Side-chain replacements in a minibinder against the kinase BtrW

The surface that this minibinder covered on BtrW, a bacterial serine/threonine-protein kinase, was built from several helices and an adjoining loop. It mixed exposed hydrophobic side chains with a cluster of glutamates and a scattering of basic residues.

Target sequence: MIMKKMPARVESLHELLTFIRAEAKKRGFSESALNRIELVAEEALVNVFVHGYAKGQGQVEVRCLVADDPSLTIEIHDTGVAFDPLSLADPDVQSDLTKRKIGGMGVFFIRKMTDRVAYRREGNSNILAMTFLNR

Starting binder, 76 residues: RRIELSRETRAELIAIARFQAGRKGKLPFFPPELLENLRAALTPEEIAGLVAKPLSVAEYVAFKRNPEAHQEEILR

The two are predicted to dock like this:
């Protein structure tokens, strides 16, 4: 497991994405997969910047986890207010899109572009886990 | 056009598209379903504007924190 912790602010985004991309590249992901991983991670990190801390103060930690198969799990950890970003999603109402919760497009984007995504709360930590299979 | 979106949903779609396109300089790697929604919901002028009018990270965060305060600017 490799990790990087930074202030939960927009100024941290580039360095966190660079870290994530470098770890995925070490795993042999193609350039198109690296771009997809980066876009997904970007949206997930923006959610932390938006929802994680009432005054925009706090930390975010990215953890890159490996499994026995050729996959990468990226976990986004914050110790902010309990918030499940996946609870925003209802992008699938074709006949009545006017009732969709605001923010649902971002979650739809994440769900569509990751192989598995899950949220958990452990103690005071929000954890969003995003798994990418290298195929 | 086959899909009519609320102003709120349209603003969100445009905002994420401008944010993503602004970072890449083009619209690559959008999920096919999202790309279909873009074509079905947006005018050709709005689609062309996605790359031409990028959103910074700060602007995108501001929109997500208070969509109602920013949606008119996004839709313009």
């Amino acid at each position: 497991m490799i990790m990087k912790k930074m202030p939960a602010r927009v100024e941290s985004l580039h360095e966190l994405l660079t870290f994530i991309r470098a770890e995925a590249k070490k795993r042999g992901f193609s350039e198109s997969a690296l771009n997809r991983i980066e876009l997904v991670a970007e949206e997930a990190l923006v959610n932390v910047f938006v929802h994680g801390y009432a005054k925009g103060q706090g930390q975010v930690e990215v953890r890159c986890l490996v499994a026995d198969d050729p996959s990468l799990t990226i976990e986004i950890h914050d110790t902010g207010v309990a918030f499940d970003p996946l609870s925003l999603a209802d992008p699938d109402v074709q006949s009545d899109l006017t009732k969709r919760k605001i923010g649902g497009m971002g979650v739809f984007f994440i769900r569509k572009m990751t192989d598995r995504v899950a949220y958990r709360r452990e103690g005071n930590s929000n954890i969003l886990a995003m798994t990418f299979l290298n195929r | 056009r086959r899909i009519e979106l609320s102003r709120e949903t349209r603003a969100e779609l445009i905002a994420i598209a401008r944010f993503q396109a602004g970072r890449k300089g083009k619209l690559p790697f959008f999920p096919p379903e999202l790309l279909e929604n873009l074509r079905a919901a947006l005018t050709p002028e709005e689609i062309a504007g996605l790359v031409a009018k990028p959103l910074s990270v700060a602007e995108y965060v501001a929109f997500k924190r208070n969509p109602e305060a920013h949606q008119e600017e996004i839709l313009r």

All structures and binding outcomes described here were computer predictions, with nothing measured in the laboratory.

At the start, the binder's first helix ran past target E38, E42 and E43 and reached the target's G103 to M105 stretch. The following loop and second helix covered target L39, F108, F109 and M113, while the fourth helix lay against target V10, V46 and V50. Each design was made from, and compared with, the baseline, meaning the best design up to that point.

F29N, in the loop after the binder's first helix, was predicted to boost binding. The phenylalanine had rested against target N35 and L39, whereas asparagine formed a hydrogen bond to target S32 and a backbone hydrogen bond to R36. A small amide may have suited this polar edge of the site. F29N entered the baseline.

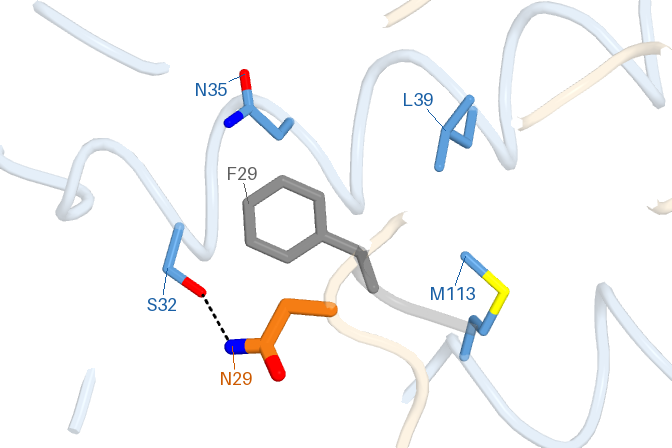
F29N beside target S32, N35, L39 and M113, with the old side chain gray, the new one orange and target residues blue. Here and below, any dashes link polar atoms that lie close in one sampled model; a bond that most other predictions lack is treated as absent in the text.

R65V, in the fourth helix, greatly reduced predicted binding. Arginine had touched target V50 and hydrogen-bonded to the backbone of F49. Valine kept V50 and added target Y53, but its side chain cannot donate a hydrogen bond, which probably explained the cost.

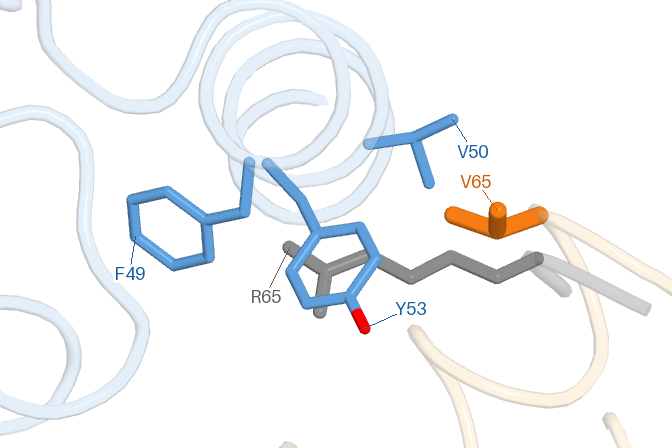
R65V with target F49, V50 and Y53.

N29H was predicted to diminish binding. Histidine only grazed target S32 and M113, and both of the asparagine's hydrogen bonds disappeared. Polarity alone was apparently not enough in this loop, and N29 stayed.

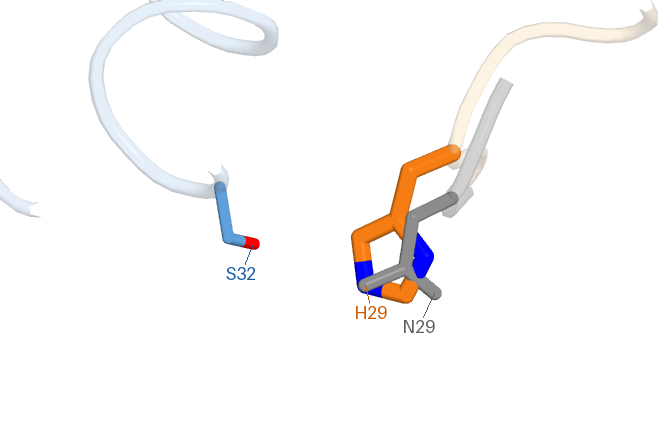
N29H next to target S32.

With L34A, in the second helix, predicted binding was sharply reduced. Leucine had lain against target F108, F109 and M113, of which alanine reached only F109. The shorter side chain likely left this hydrophobic patch poorly covered.

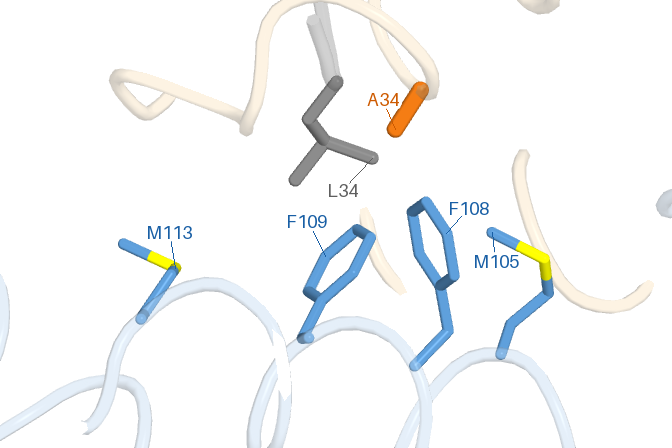
L34A facing target M105, F108, F109 and M113.

P31D left predicted binding essentially unchanged. The loop proline had contacted target R36 and M113, and aspartate kept M113 while forming a salt bridge with R36. Exposed charge pairs often bring little net gain because water already solvates both partners well, as may have happened here. The baseline kept proline.

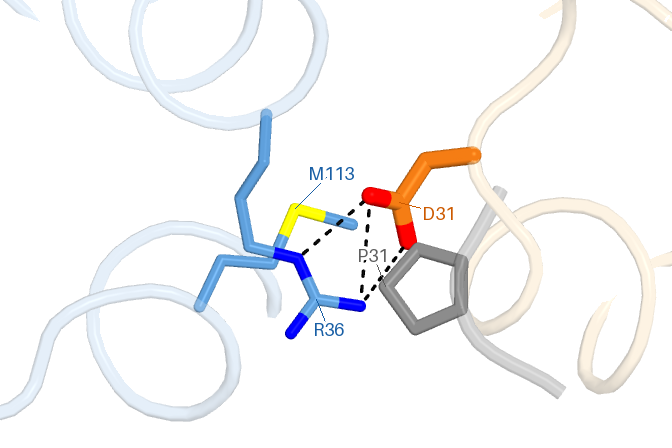
P31D with target R36 and M113, the old binder superimposed on the new pose.

I16F, in the first helix, was predicted to diminish binding. Isoleucine had touched target E43 and F109, and phenylalanine added M105 and G106. However, binder L13 lost target F109 and binder Q20 lost target L39, suggesting that the ring made room at its neighbours' expense.

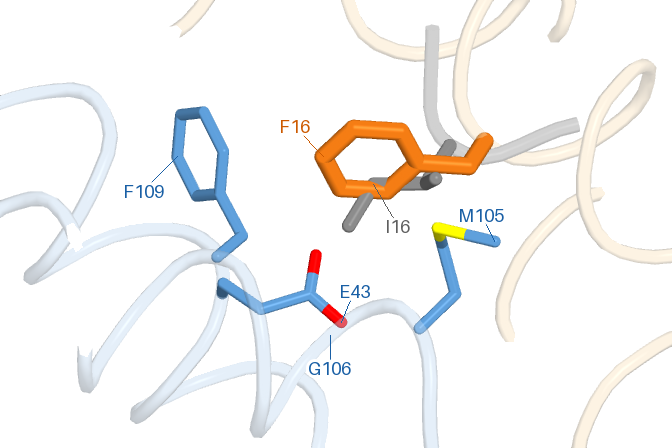
I16F among target E43, M105, G106 and F109.

N29L+R65V reduced predicted binding. Leucine traded the asparagine's hydrogen bonds for packing against target R36, L39 and M113, while valine again lacked the bond to target F49. The drop was smaller than with R65V alone, so leucine may have offered some compensation. Neither replacement was kept.

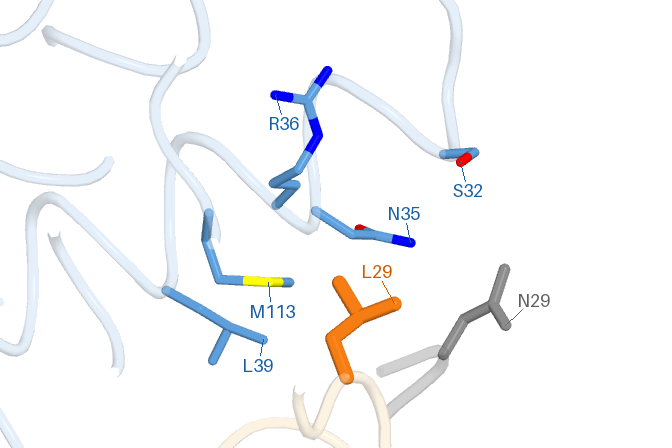
N29L with target S32, N35, R36, L39 and M113.

E12M, in the first helix, was predicted to diminish binding greatly. Methionine preserved the contacts with target G103 and M105 but lost the hydrogen bond to the G103 backbone. Backbone NH groups near the start of a helix are often free to bind a carboxylate, a role that methionine presumably could not fill.

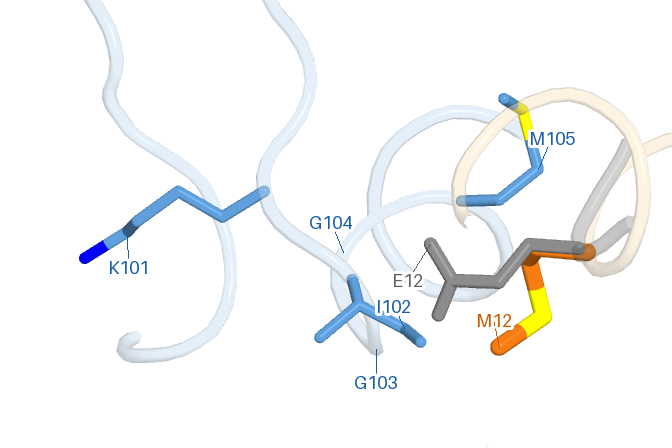
E12M beside the target stretch from K101 to M105.

L50I, in the third helix, reduced predicted binding. Neither residue made a consistent contact with the target, so the interface offered no explanation.

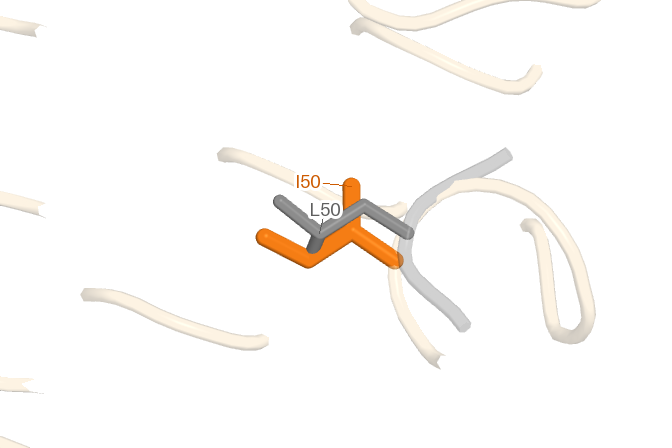
L50I, with no target residue near enough to be drawn.

Predicted binding was much reduced by K64G, in the fourth helix. Lysine had made a salt bridge with target E43, hydrogen-bonded to N47 and lain along V46 and V50. Glycine merely brushed V50. Besides removing those interactions, it may have loosened the helix.

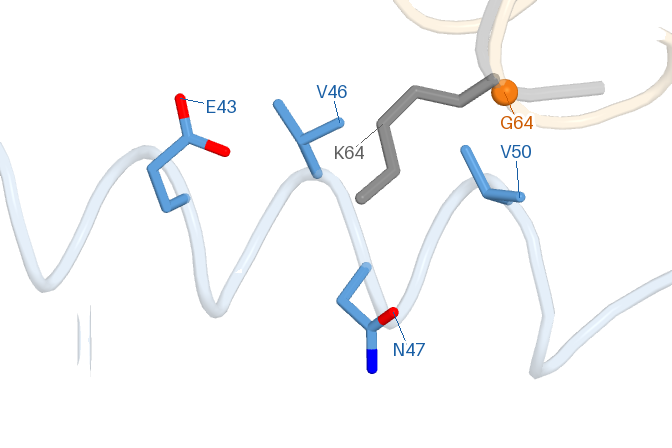
K64G with target E43, V46, N47 and V50.

I16T+P31L was predicted to diminish binding. Threonine retained target F109 but lost E43, and leucine kept target M113 while exchanging R36 for L39. The salt bridge from binder K24 to target E38 also vanished. Neither replacement was tried alone, so the cost could not be assigned to either.

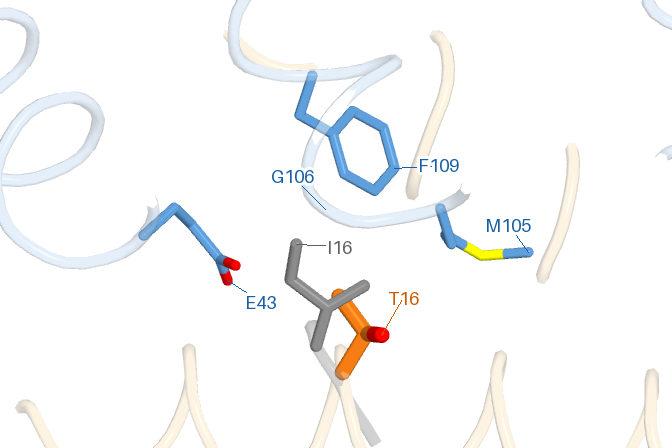
I16T near target E43, M105, G106 and F109.

T9F, in the first helix, strongly reduced predicted binding. Threonine had only skimmed target L97, R100 and M105, whereas phenylalanine settled against L97 and M105. Meanwhile binder L13 and Q20 both lost target F109, so the bulky ring may have disturbed the seating of the helix.

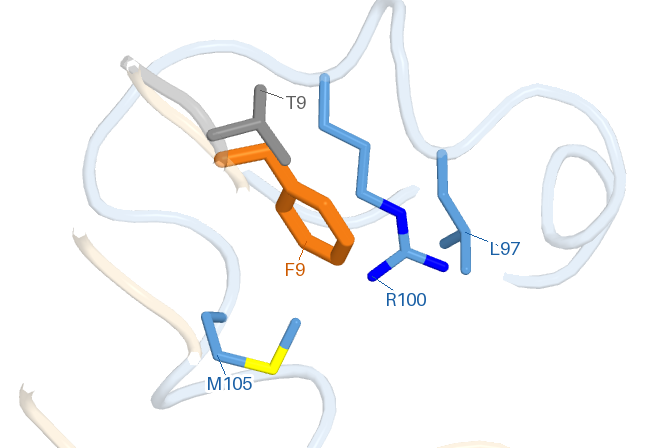
T9F with target L97, R100 and M105.

N37F, in the second helix, was predicted to boost binding. Asparagine had touched target L97 and hydrogen-bonded to the backbone of S95. Phenylalanine gave up that bond, kept L97 and gained target M105, F108 and F109. Covering this methionine and aromatic surface probably outweighed the lost polar contact. N37F joined F29N in the baseline.

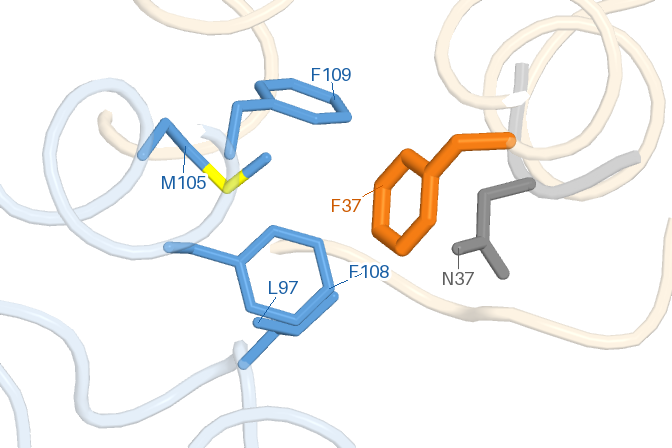
N37F with target L97, M105, F108 and F109, the old binder superimposed on the new pose.

With F19N+R23Q, both in the first helix, predicted binding improved. Phenylalanine had leaned on target E42, and arginine had formed salt bridges with target E38 and E42. Both new amides hydrogen-bonded to E42 instead. Polar partners may have suited that carboxylate better than an arrangement pressing a nonpolar ring against it, though the effects of the two replacements could not be separated. Both were carried forward.

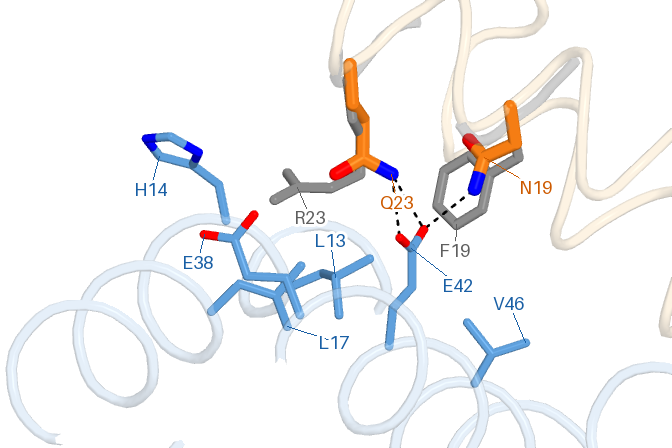
F19N+R23Q with target L13, H14, L17, E38, E42 and V46.

E4Y, in the binder's opening loop, left predicted binding about the same. Glutamate had no lasting target contact and tyrosine scarcely reached target T98, consistent with a peripheral position. The baseline retained E4.

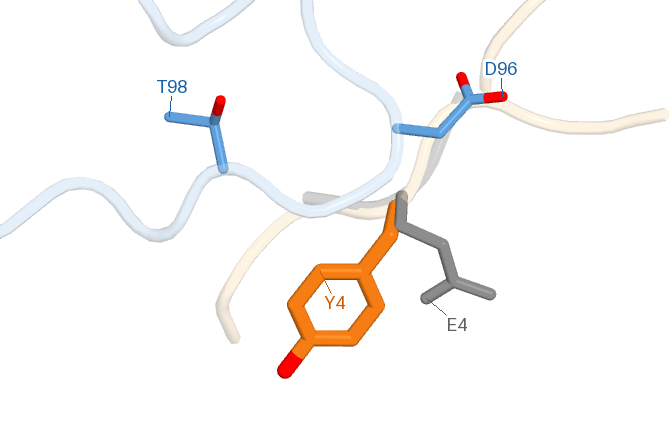
E4Y near target D96 and T98.

I16E was predicted to diminish binding severely. In this baseline, isoleucine lay against target M105 and F109. Glutamate kept F109 but brought a negative charge close to target E43, and binder E12 lost its hydrogen bond to target G103. Repulsion and the partial burial of a charge were plausible causes.

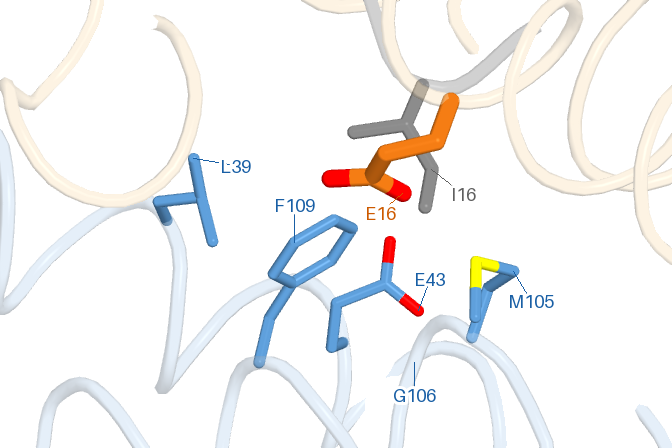
I16E among target L39, E43, M105, G106 and F109.

K64F greatly reduced predicted binding. The baseline lysine by then only rested on target V46, so its earlier salt bridge was unlikely to be its whole contribution. The variant could not be placed reliably on the target, leaving its contacts and the reason for the loss uncertain.

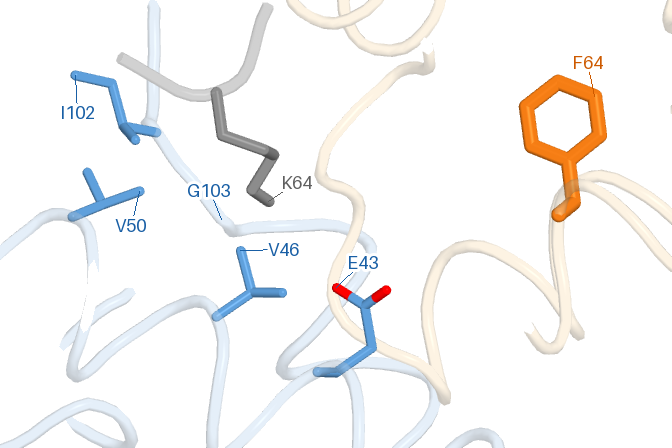
K64F, superimposed on the earlier design's pose, with target E43, V46, V50, I102 and G103.

The best design overall was F19N+R23Q+F29N+N37F, whose predicted binding was greatly improved over the start and whose interface was modelled with confidence.

Its sequence: RRIELSRETRAELIAIARNQAGQKGKLPNFPPELLEFLRAALTPEEIAGLVAKPLSVAEYVAFKRNPEAHQEEILR

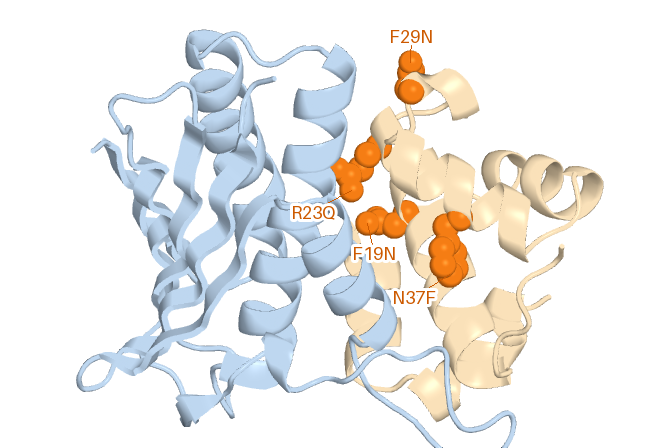
The whole final complex, with the target pale blue, the binder pale orange and the side chains that differ from the start as orange spheres.

Taken together, the predictions favored hydrophobic cover for target M105, F108 and F109, supplied by binder I16, L34 and F37. Fit appeared to matter: position 37 benefited from an aromatic ring, position 34 did far better with leucine than alanine, and position 16 did best with isoleucine.

Around that patch, they favored polar side chains on the binder: a carboxylate at 12 for the target backbone around G103, the pair of amides at 19 and 23 for target E42, and asparagine over phenylalanine or histidine at 29. In the fourth helix, they preferred lysine at 64, lying on target V46, and arginine at 65, reaching the backbone of target F49.

The changes to avoid, by these predictions, were phenylalanine at binder positions 9, 16 or 64, a negative charge at 16 beside target E43, and any trimming of L34, K64 or R65 to a small residue. Binder positions 4 and 31 tolerated the single replacements tried, while L50 was better left alone despite making no regular contact with the target.